The target was a putative DNA-binding protein of the MmcQ/YjbR family: MTDASSLPDSPLAGLRAYALTYPEAWEDHPWGETVVKVRQKIFVFLGRDGAAGCHVTVKLPRSAPFALDMANCAPTGYGLGRAGWITATFGAGEDVPLDLLRAWIKESYQAVAPKKLAARLDTQAATGGAGGEPTA

The starting design was a 68-residue minibinder: PPPGRASPPMRRRMARAIRRLARVFHRRQGVSEAEVARIFAEMVAEMTDEQADTILEMFQDELEEDAQ

Structure prediction before any mutation:
């Protein structure tokens, strides 16, 4: 089992850190892959595929039609695509669009989090540890 | 039988969840409950307990909708 959080050169490490900035976000590792949850609900799934590939799974009630036009995106298996879950897959050396994936993590959090927590993102506080200068 | 197959208790949990999800997706999308249930049942047949548990967590919004 490879712990993606221990591989700092992985794009997943940055996405994991970003997801964990969200209110009440916490991390779990079903079958060795990383998920980030709010309360009891997963909002992002971050997985490695082999030595160098990866996938990111998020719930996109608004962006799924746009995402599904992209070659590396597909409805998430196990029927989850019916619930708006999308999996983006990246092979070794592929450019990972971190700005887009961060936006998708935000949309996913807004879709699954309790409404009051999700509403706080409209003020940018949930993205804003670094952007809002909350520590000096 | 493959060693990763879901246990009988988990299969029963999944069967109940599948019926609830089929109702939710029928309401949301107009799809046949029977067809959704058949597709989900085929997918569950190959899951381990841990996979099934995780998948149910990813459907929590839909399952909560049906339980209202």
């Amino acid at each position: 089992m490879t712990d993606a959080s221990s591989l700092p050169d992985s794009p997943l490490a940055g996405l994991r850190a970003y997801a964990l900035t969200y209110p009440e976000a916490w991390e779990d590792h079903p079958w060795g892959e990383t998920v980030v949850k709010v309360r009891q609900k997963i909002f992002v799934f971050l997985g490695r595929d082999g030595a160098a590939g990866c996938h990111v799974t998020v719930k996109l009630p608004r962006s799924a039609p746009f995402a599904l036009d992209m070659a590396n995106c597909a409805p998430t298996g196990y029927g989850l695509g019916r619930a708006g879950w999308i999996t983006a897959t990246f092979g070794a050396g592929e450019d990972v669009p971190l700005d887009l994936l961060r936006a998708w993590i935000k949309e996913s959090y807004q879709a699954v989090a309790p409404k009051k927590l999700a509403a706080r993102l409209d003020t940018q506080a949930a993205t804003g540890g670094a952007g809002g200068e909350p520590t000096a | 039988p493959p060693p990763g197959r879901a246990s009988p208790p988990m299969r029963r949990r999944m069967a109940r969840a599948i019926r609830r999800l089929a109702r939710v997706f029928h309401r949301r999308q107009g799809v046949s409950e029977a067809e959704v249930a058949r597709i989900f049942a085929e997918m569950v047949a190959e899951m381990t307990d841990e996979q099934a548990d995780t998948i149910l967590e990813m459907f929590q919004d839909e399952l909560e909708e049906d339980a209202q």

The site centred on a target loop carrying Tyr78 and Gly79, followed by the helical residues Leu80, Arg82 and Ala83. It also took in Ile42 and Trp85, a loop bearing Pro30 and Trp31, and the positively charged Lys37, Lys41 and Lys59. The binder's third helix made most of the contacts, while its first two helices met the stretch from Tyr78 to Ala83. Every structure and binding effect described here was computed rather than measured. Each round began from the working design, the best variant up to that point.

The first round changed Ile39 to Glu in the binder's second helix, and computed binding went up. The isoleucine had made no steady contact with the target, whereas the glutamate formed a salt bridge with target Arg82. An idle position had apparently become useful by offering the opposite charge to a nearby arginine. Glu39 was kept.

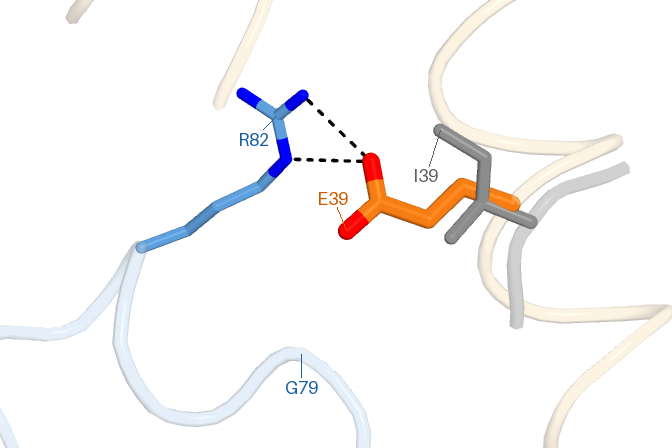
Binder Ile39 to Glu beside target Gly79 and Arg82, with the old side chain gray, the new one orange and target residues blue. Here and below, any dashes link polar atoms that lie close in one sampled model; the discussion ignores those that don't recur across predictions.

Phe40 to Trp in the second helix, together with Phe59 to Met in the third, was predicted to be harmful. The tryptophan lay against target Gly79, as its predecessor had. Met59 still touched target Leu80 and Ala83 but not Gly79, while binder Ile55 gained contact with Leu80. A flexible chain may have covered this patch less well than a flat ring, though either change could have been responsible. Neither was kept.

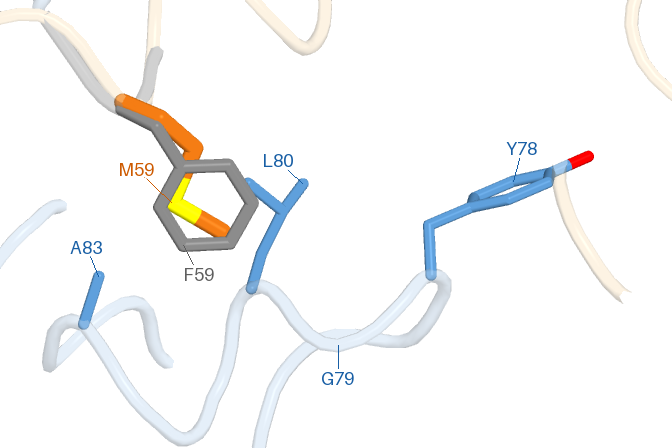
Binder Phe59 to Met, with target Tyr78, Gly79, Leu80 and Ala83.

Changing Glu57 to Asp in the third helix was predicted to be harmless. Shorter by one methylene group, the aspartate gave up the salt bridge to target Lys37 and only grazed target Gln40. That bridge seemed to be worth little, as is common for ion pairs that water can reach. With nothing gained, Glu57 stayed.

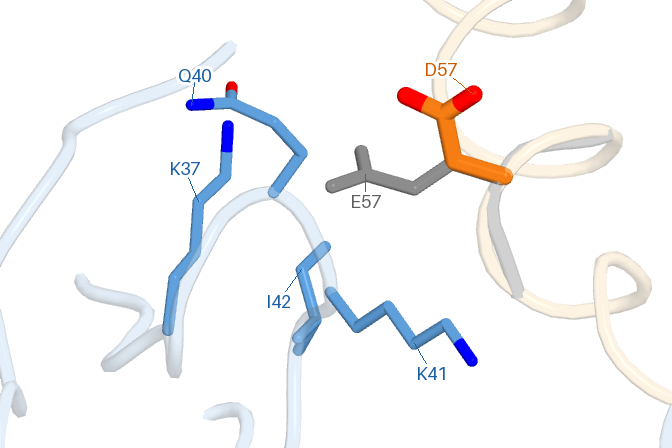
Binder Glu57 to Asp, with target Lys37, Gln40, Lys41 and Ile42.

Next came Phe59 to Gly, and computed binding fell sharply. The ring had rested across target Gly79, Leu80 and Ala83, whereas glycine scarcely reached Leu80. Binder Ile55 again picked up contact with Leu80 without making up the difference. The loss of nonpolar packing was the likely cause, perhaps compounded by glycine's tendency to loosen helices. Phe59 remained.

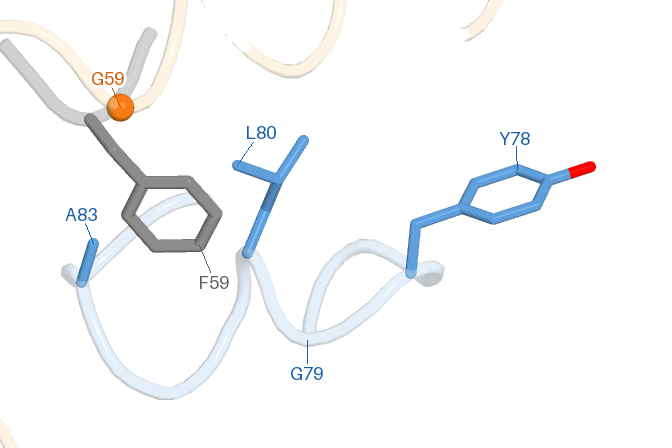
Binder Phe59 to Gly, facing target Tyr78, Gly79, Leu80 and Ala83.

The fifth round paired Phe40 to Tyr with Glu62 to Tyr and was predicted to be damaging. Tyr40 hydrogen-bonded to the backbone of target Gly79 and also touched Arg82. In the third helix, Tyr62 bonded to the backbone of target Ala83 but gave up the glutamate's salt bridge to target Lys59. Binder Asp61 lost its bridge to the same lysine, and binder Met58 lost its backbone hydrogen bond to target Trp85. These losses plausibly outweighed the new bonds, and the pair was dropped.

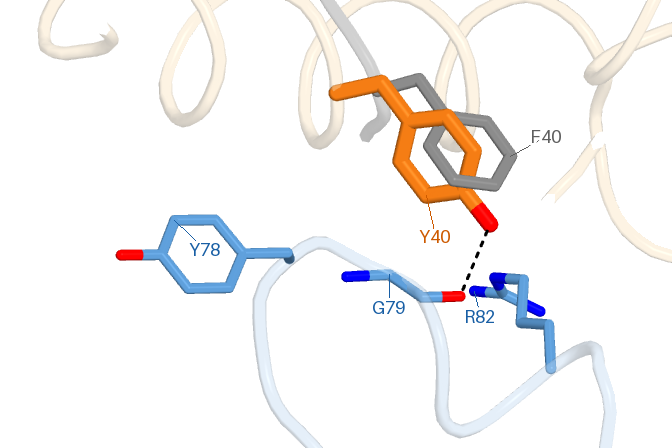
Binder Phe40 to Tyr, with target Tyr78, Gly79 and Arg82.

With Phe40 to Arg alone, computed binding went down. The arginine kept contact with target Gly79 and hydrogen-bonded to its backbone, but it brought a positive charge close to target Arg82. Elsewhere, binder Val31 came against Arg82, and binder Glu57 lost its bridge to target Lys37. Repulsion between the arginines was a reasonable explanation, mirroring the benefit of an acid at the neighbouring binder position. The change was set aside.

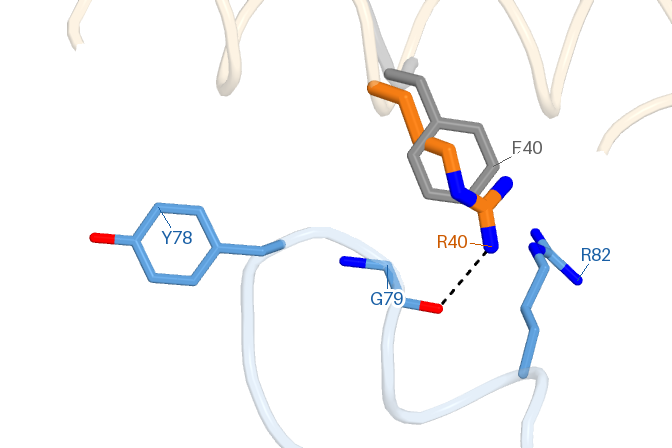
Binder Phe40 to Arg, near target Tyr78, Gly79 and Arg82.

Phe40 to Leu, combined with Met47 to Leu in the loop after the second helix, was predicted to be advantageous. Both leucines kept the old partners, Leu40 against target Gly79 and Leu47 against target Tyr78, and binder Val36 gained contact with target Arg82. More compact side chains may have let the helix settle better, but the contacts did not show which change mattered. Both entered the working design.

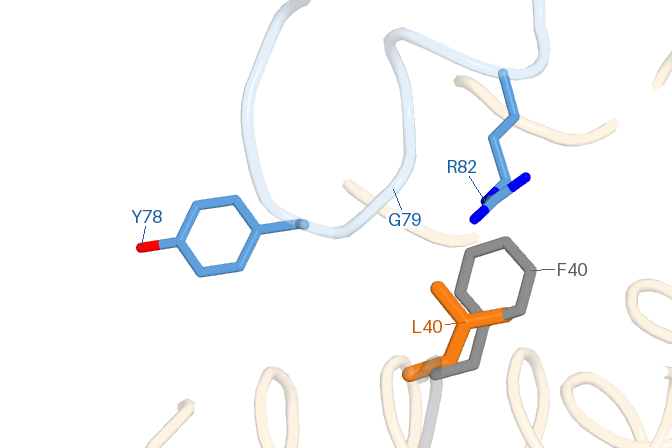
Binder Phe40 to Leu, with target Tyr78, Gly79 and Arg82.

The eighth round, Leu40 to Ile with Glu57 to Ala, left computed binding about level. Isoleucine met target Gly79 as leucine had, and binder Val44 came against target Tyr78. In the working design, Glu57 now lay against target Gln40 and Lys41 and hydrogen-bonded to the latter's backbone, while alanine made no steady contact. Unless the two changes offset each other, position 57 again appeared to contribute little. Neither was carried forward.

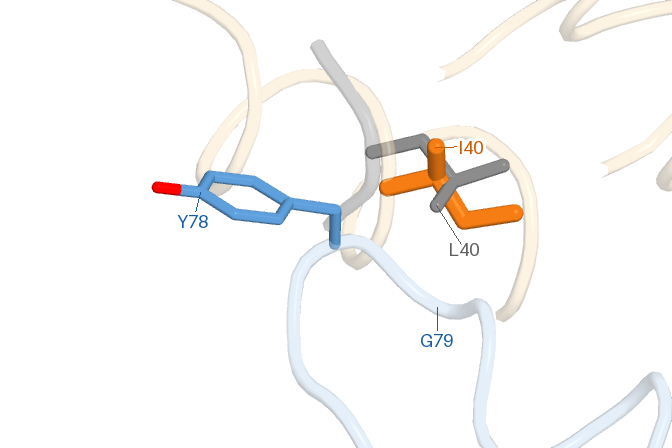
Binder Leu40 to Ile, beside target Tyr78 and Gly79.

Glu50 to Ile, near the start of the third helix, was predicted to be severely damaging. The glutamate had leaned on target Trp31, but the variant could not be placed on the target reliably, so its contacts were unknown. An acid often stabilises the first turn of a helix, where a branched, nonpolar residue may fit poorly, though that explanation remained a guess. Glu50 was retained.

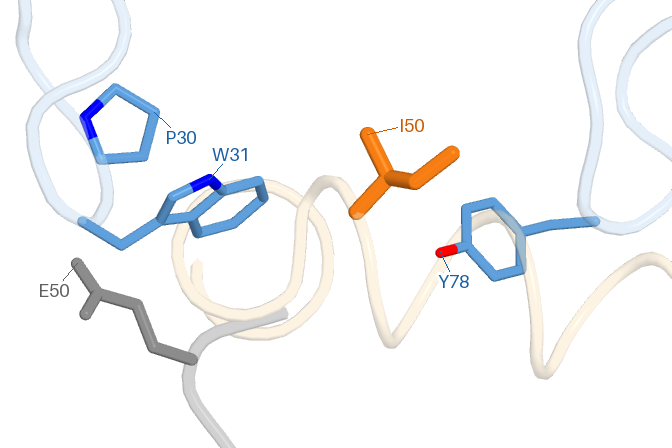
Binder Glu50 to Ile, overlaid on the earlier design's pose, with target Pro30, Trp31 and Tyr78.

When Glu50 to Arg was combined with Phe59 to His, computed binding dropped steeply. Position 50 left target Trp31 for Pro30 and hydrogen-bonded to the backbones of target His29 and Pro30, while binder Thr54 also reached Pro30. His59 bonded to the backbone of target Tyr78 and still touched Gly79 and Leu80, but lost Ala83. Polar groups must shed water to form such bonds, so these may have returned too little to replace the old packing. The blame could not be divided, and both changes were discarded.

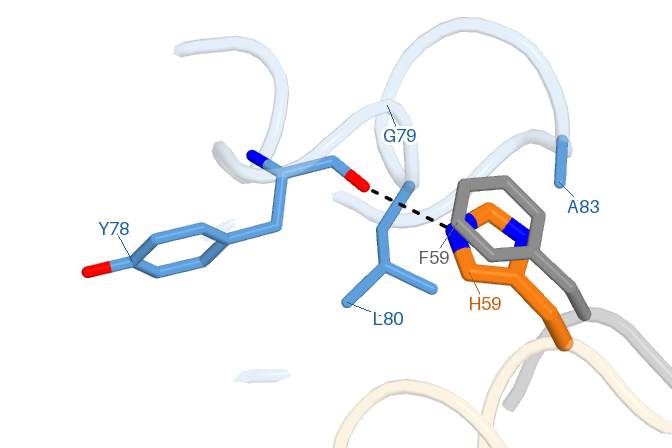
Binder Phe59 to His, with target Tyr78, Gly79, Leu80 and Ala83.

Met43 to Ile in the second helix, made alongside Phe59 to Thr, was predicted to be harmful. Ile43 preserved the contact with target Tyr78, but the small threonine lost target Gly79 and only brushed Leu80 and Ala83. Binder Ile55 once more reached Leu80, and binder Glu57 came away from target Gln40. Given the glycine result, the missing ring was the likelier cause. The working design stood.

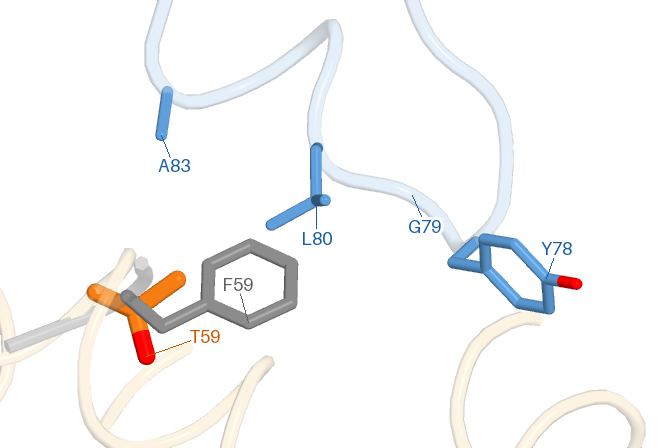
Binder Phe59 to Thr, facing target Tyr78, Gly79, Leu80 and Ala83.

The twelfth round changed Met43 to Ala and Glu57 to Gln, and it was predicted to be helpful. Alanine, small as it is, still lay against target Tyr78. Gln57 gave up the hydrogen bond to target Lys41 and only skimmed target Lys37 and Gln40. The contacts did not explain the gain, although alanine favours helices and has no flexible side chain to immobilise on binding. Both changes were kept.

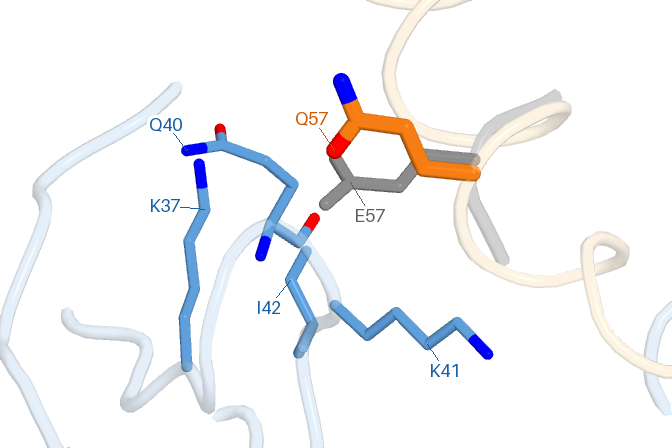
Binder Glu57 to Gln, with target Lys37, Gln40, Lys41 and Ile42.

Leu40 to Phe, with Asp53 to Glu in the third helix, sent computed binding down. The restored ring touched target Tyr78 as well as Gly79, while neither acid at position 53 made steady contact with the target. This pointed tentatively to bulk at position 40, in line with the seventh round, and suggested that extra contact need not mean a better fit. The pair was not adopted.

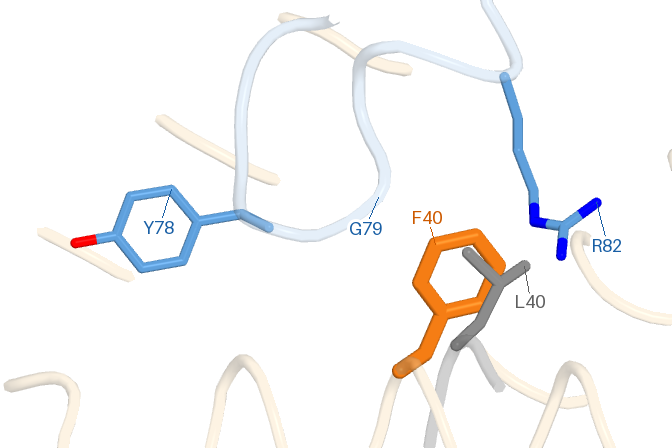
Binder Leu40 to Phe, near target Tyr78, Gly79 and Arg82.

Together, Gln57 to Glu and Phe59 to His were predicted to be damaging. The glutamate regained its salt bridge to target Lys37, and the histidine again exchanged contact with target Ala83 for a hydrogen bond to the Tyr78 backbone. Binder Ala43 also lost touch with Tyr78. A polar ring probably suited this nonpolar patch poorly, although histidine was never tested alone. Gln57 and Phe59 stayed.

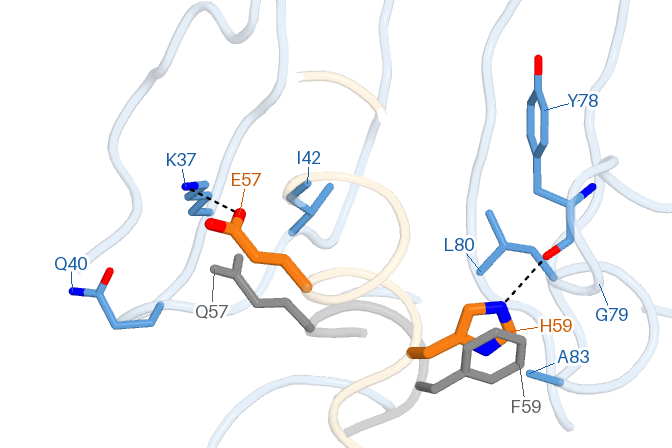
Binder Gln57 to Glu and Phe59 to His, with target residues including Lys37, Gln40, Tyr78, Leu80 and Ala83.

Val44 to Trp, in the second helix, was predicted to be advantageous. Valine had hardly reached target Tyr78, whereas tryptophan lay against it and hydrogen-bonded to its backbone. Binder Glu50 gained contact with target Pro30, and binder Leu40 lost contact with target Gly79. The indole ring offers both a broad surface and an NH donor, so it probably helped by supplying packing and a hydrogen bond together. Trp44 joined the working design.

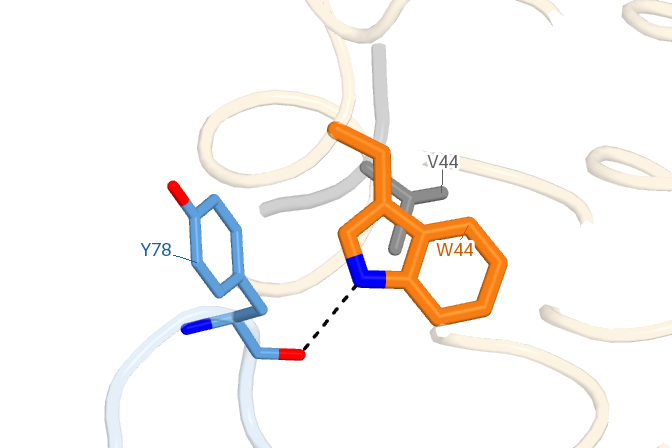
Binder Val44 to Trp, beside target Tyr78.

The sixteenth round combined Phe25 to Asp in the first helix with Glu39 to Ser, and computed binding went down. Phe25 had rested on target Arg82 and Ala83. The aspartate formed a salt bridge with Arg82 instead, while Ser39 lost the existing bridge and barely reached that arginine. Binder Gln29 also lost its hydrogen bonds to Arg82, and binder Glu50 left target Pro30. The new ion pair apparently could not replace the network around the arginine, and neither change was kept.

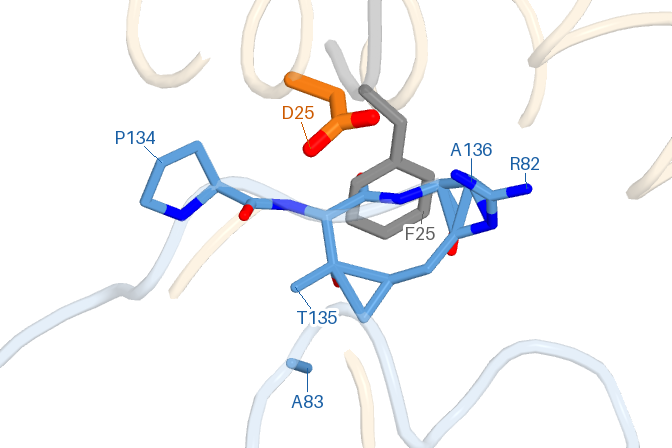
Binder Phe25 to Asp, with target residues including Arg82 and Ala83.

The best design overall came from the fifteenth round and carried Ile39 to Glu, Phe40 to Leu, Met43 to Ala, Val44 to Trp, Met47 to Leu and Glu57 to Gln. Its predicted binding was far better than that of the start, and its interface was modelled with confidence.

Its sequence was: PPPGRASPPMRRRMARAIRRLARVFHRRQGVSEAEVARELAEAWAELTDEQADTILQMFQDELEEDAQ

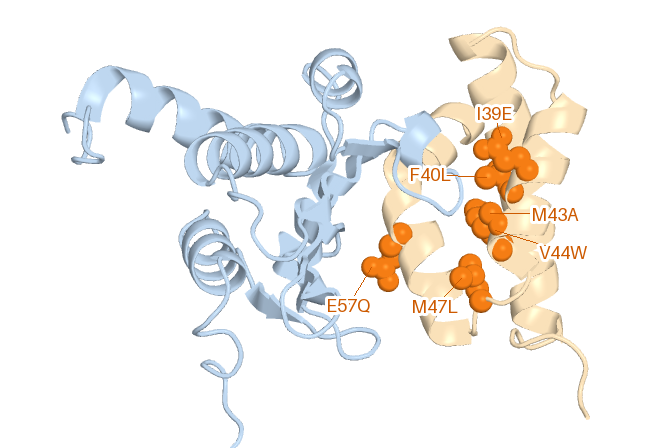
The whole final complex, with the target pale blue, the binder pale orange and side chains that differ from the start as orange spheres.

Taken together, the predictions favoured a binder that covered the target from Tyr78 to Ala83 with nonpolar side chains and met the nearby positive charges with acids. The clearest evidence supported phenylalanine at binder position 59 over target Gly79, Leu80 and Ala83, tryptophan at 44 against Tyr78, and glutamate at 39 opposite Arg82. Paired changes suggested a medium aliphatic residue at binder position 40, alanine at 43 and leucine at 47, along with keeping Phe25 beside target Arg82 and Glu62 beside target Lys59. Binder Glu50 was best left alone, for uncertain reasons, while position 57 accepted several side chains. Binder Met58 against target Ile42, Leu80 and Trp85, Asp61 paired with target Lys41 and Lys59, and Gln51 and Thr54 on target Trp31 also contributed to the modelled interface but were never varied. The predictions disfavoured small or polar residues at binder position 59, a positive charge or probably an aromatic ring at 40, and generally any new hydrogen bond that came at the expense of established packing.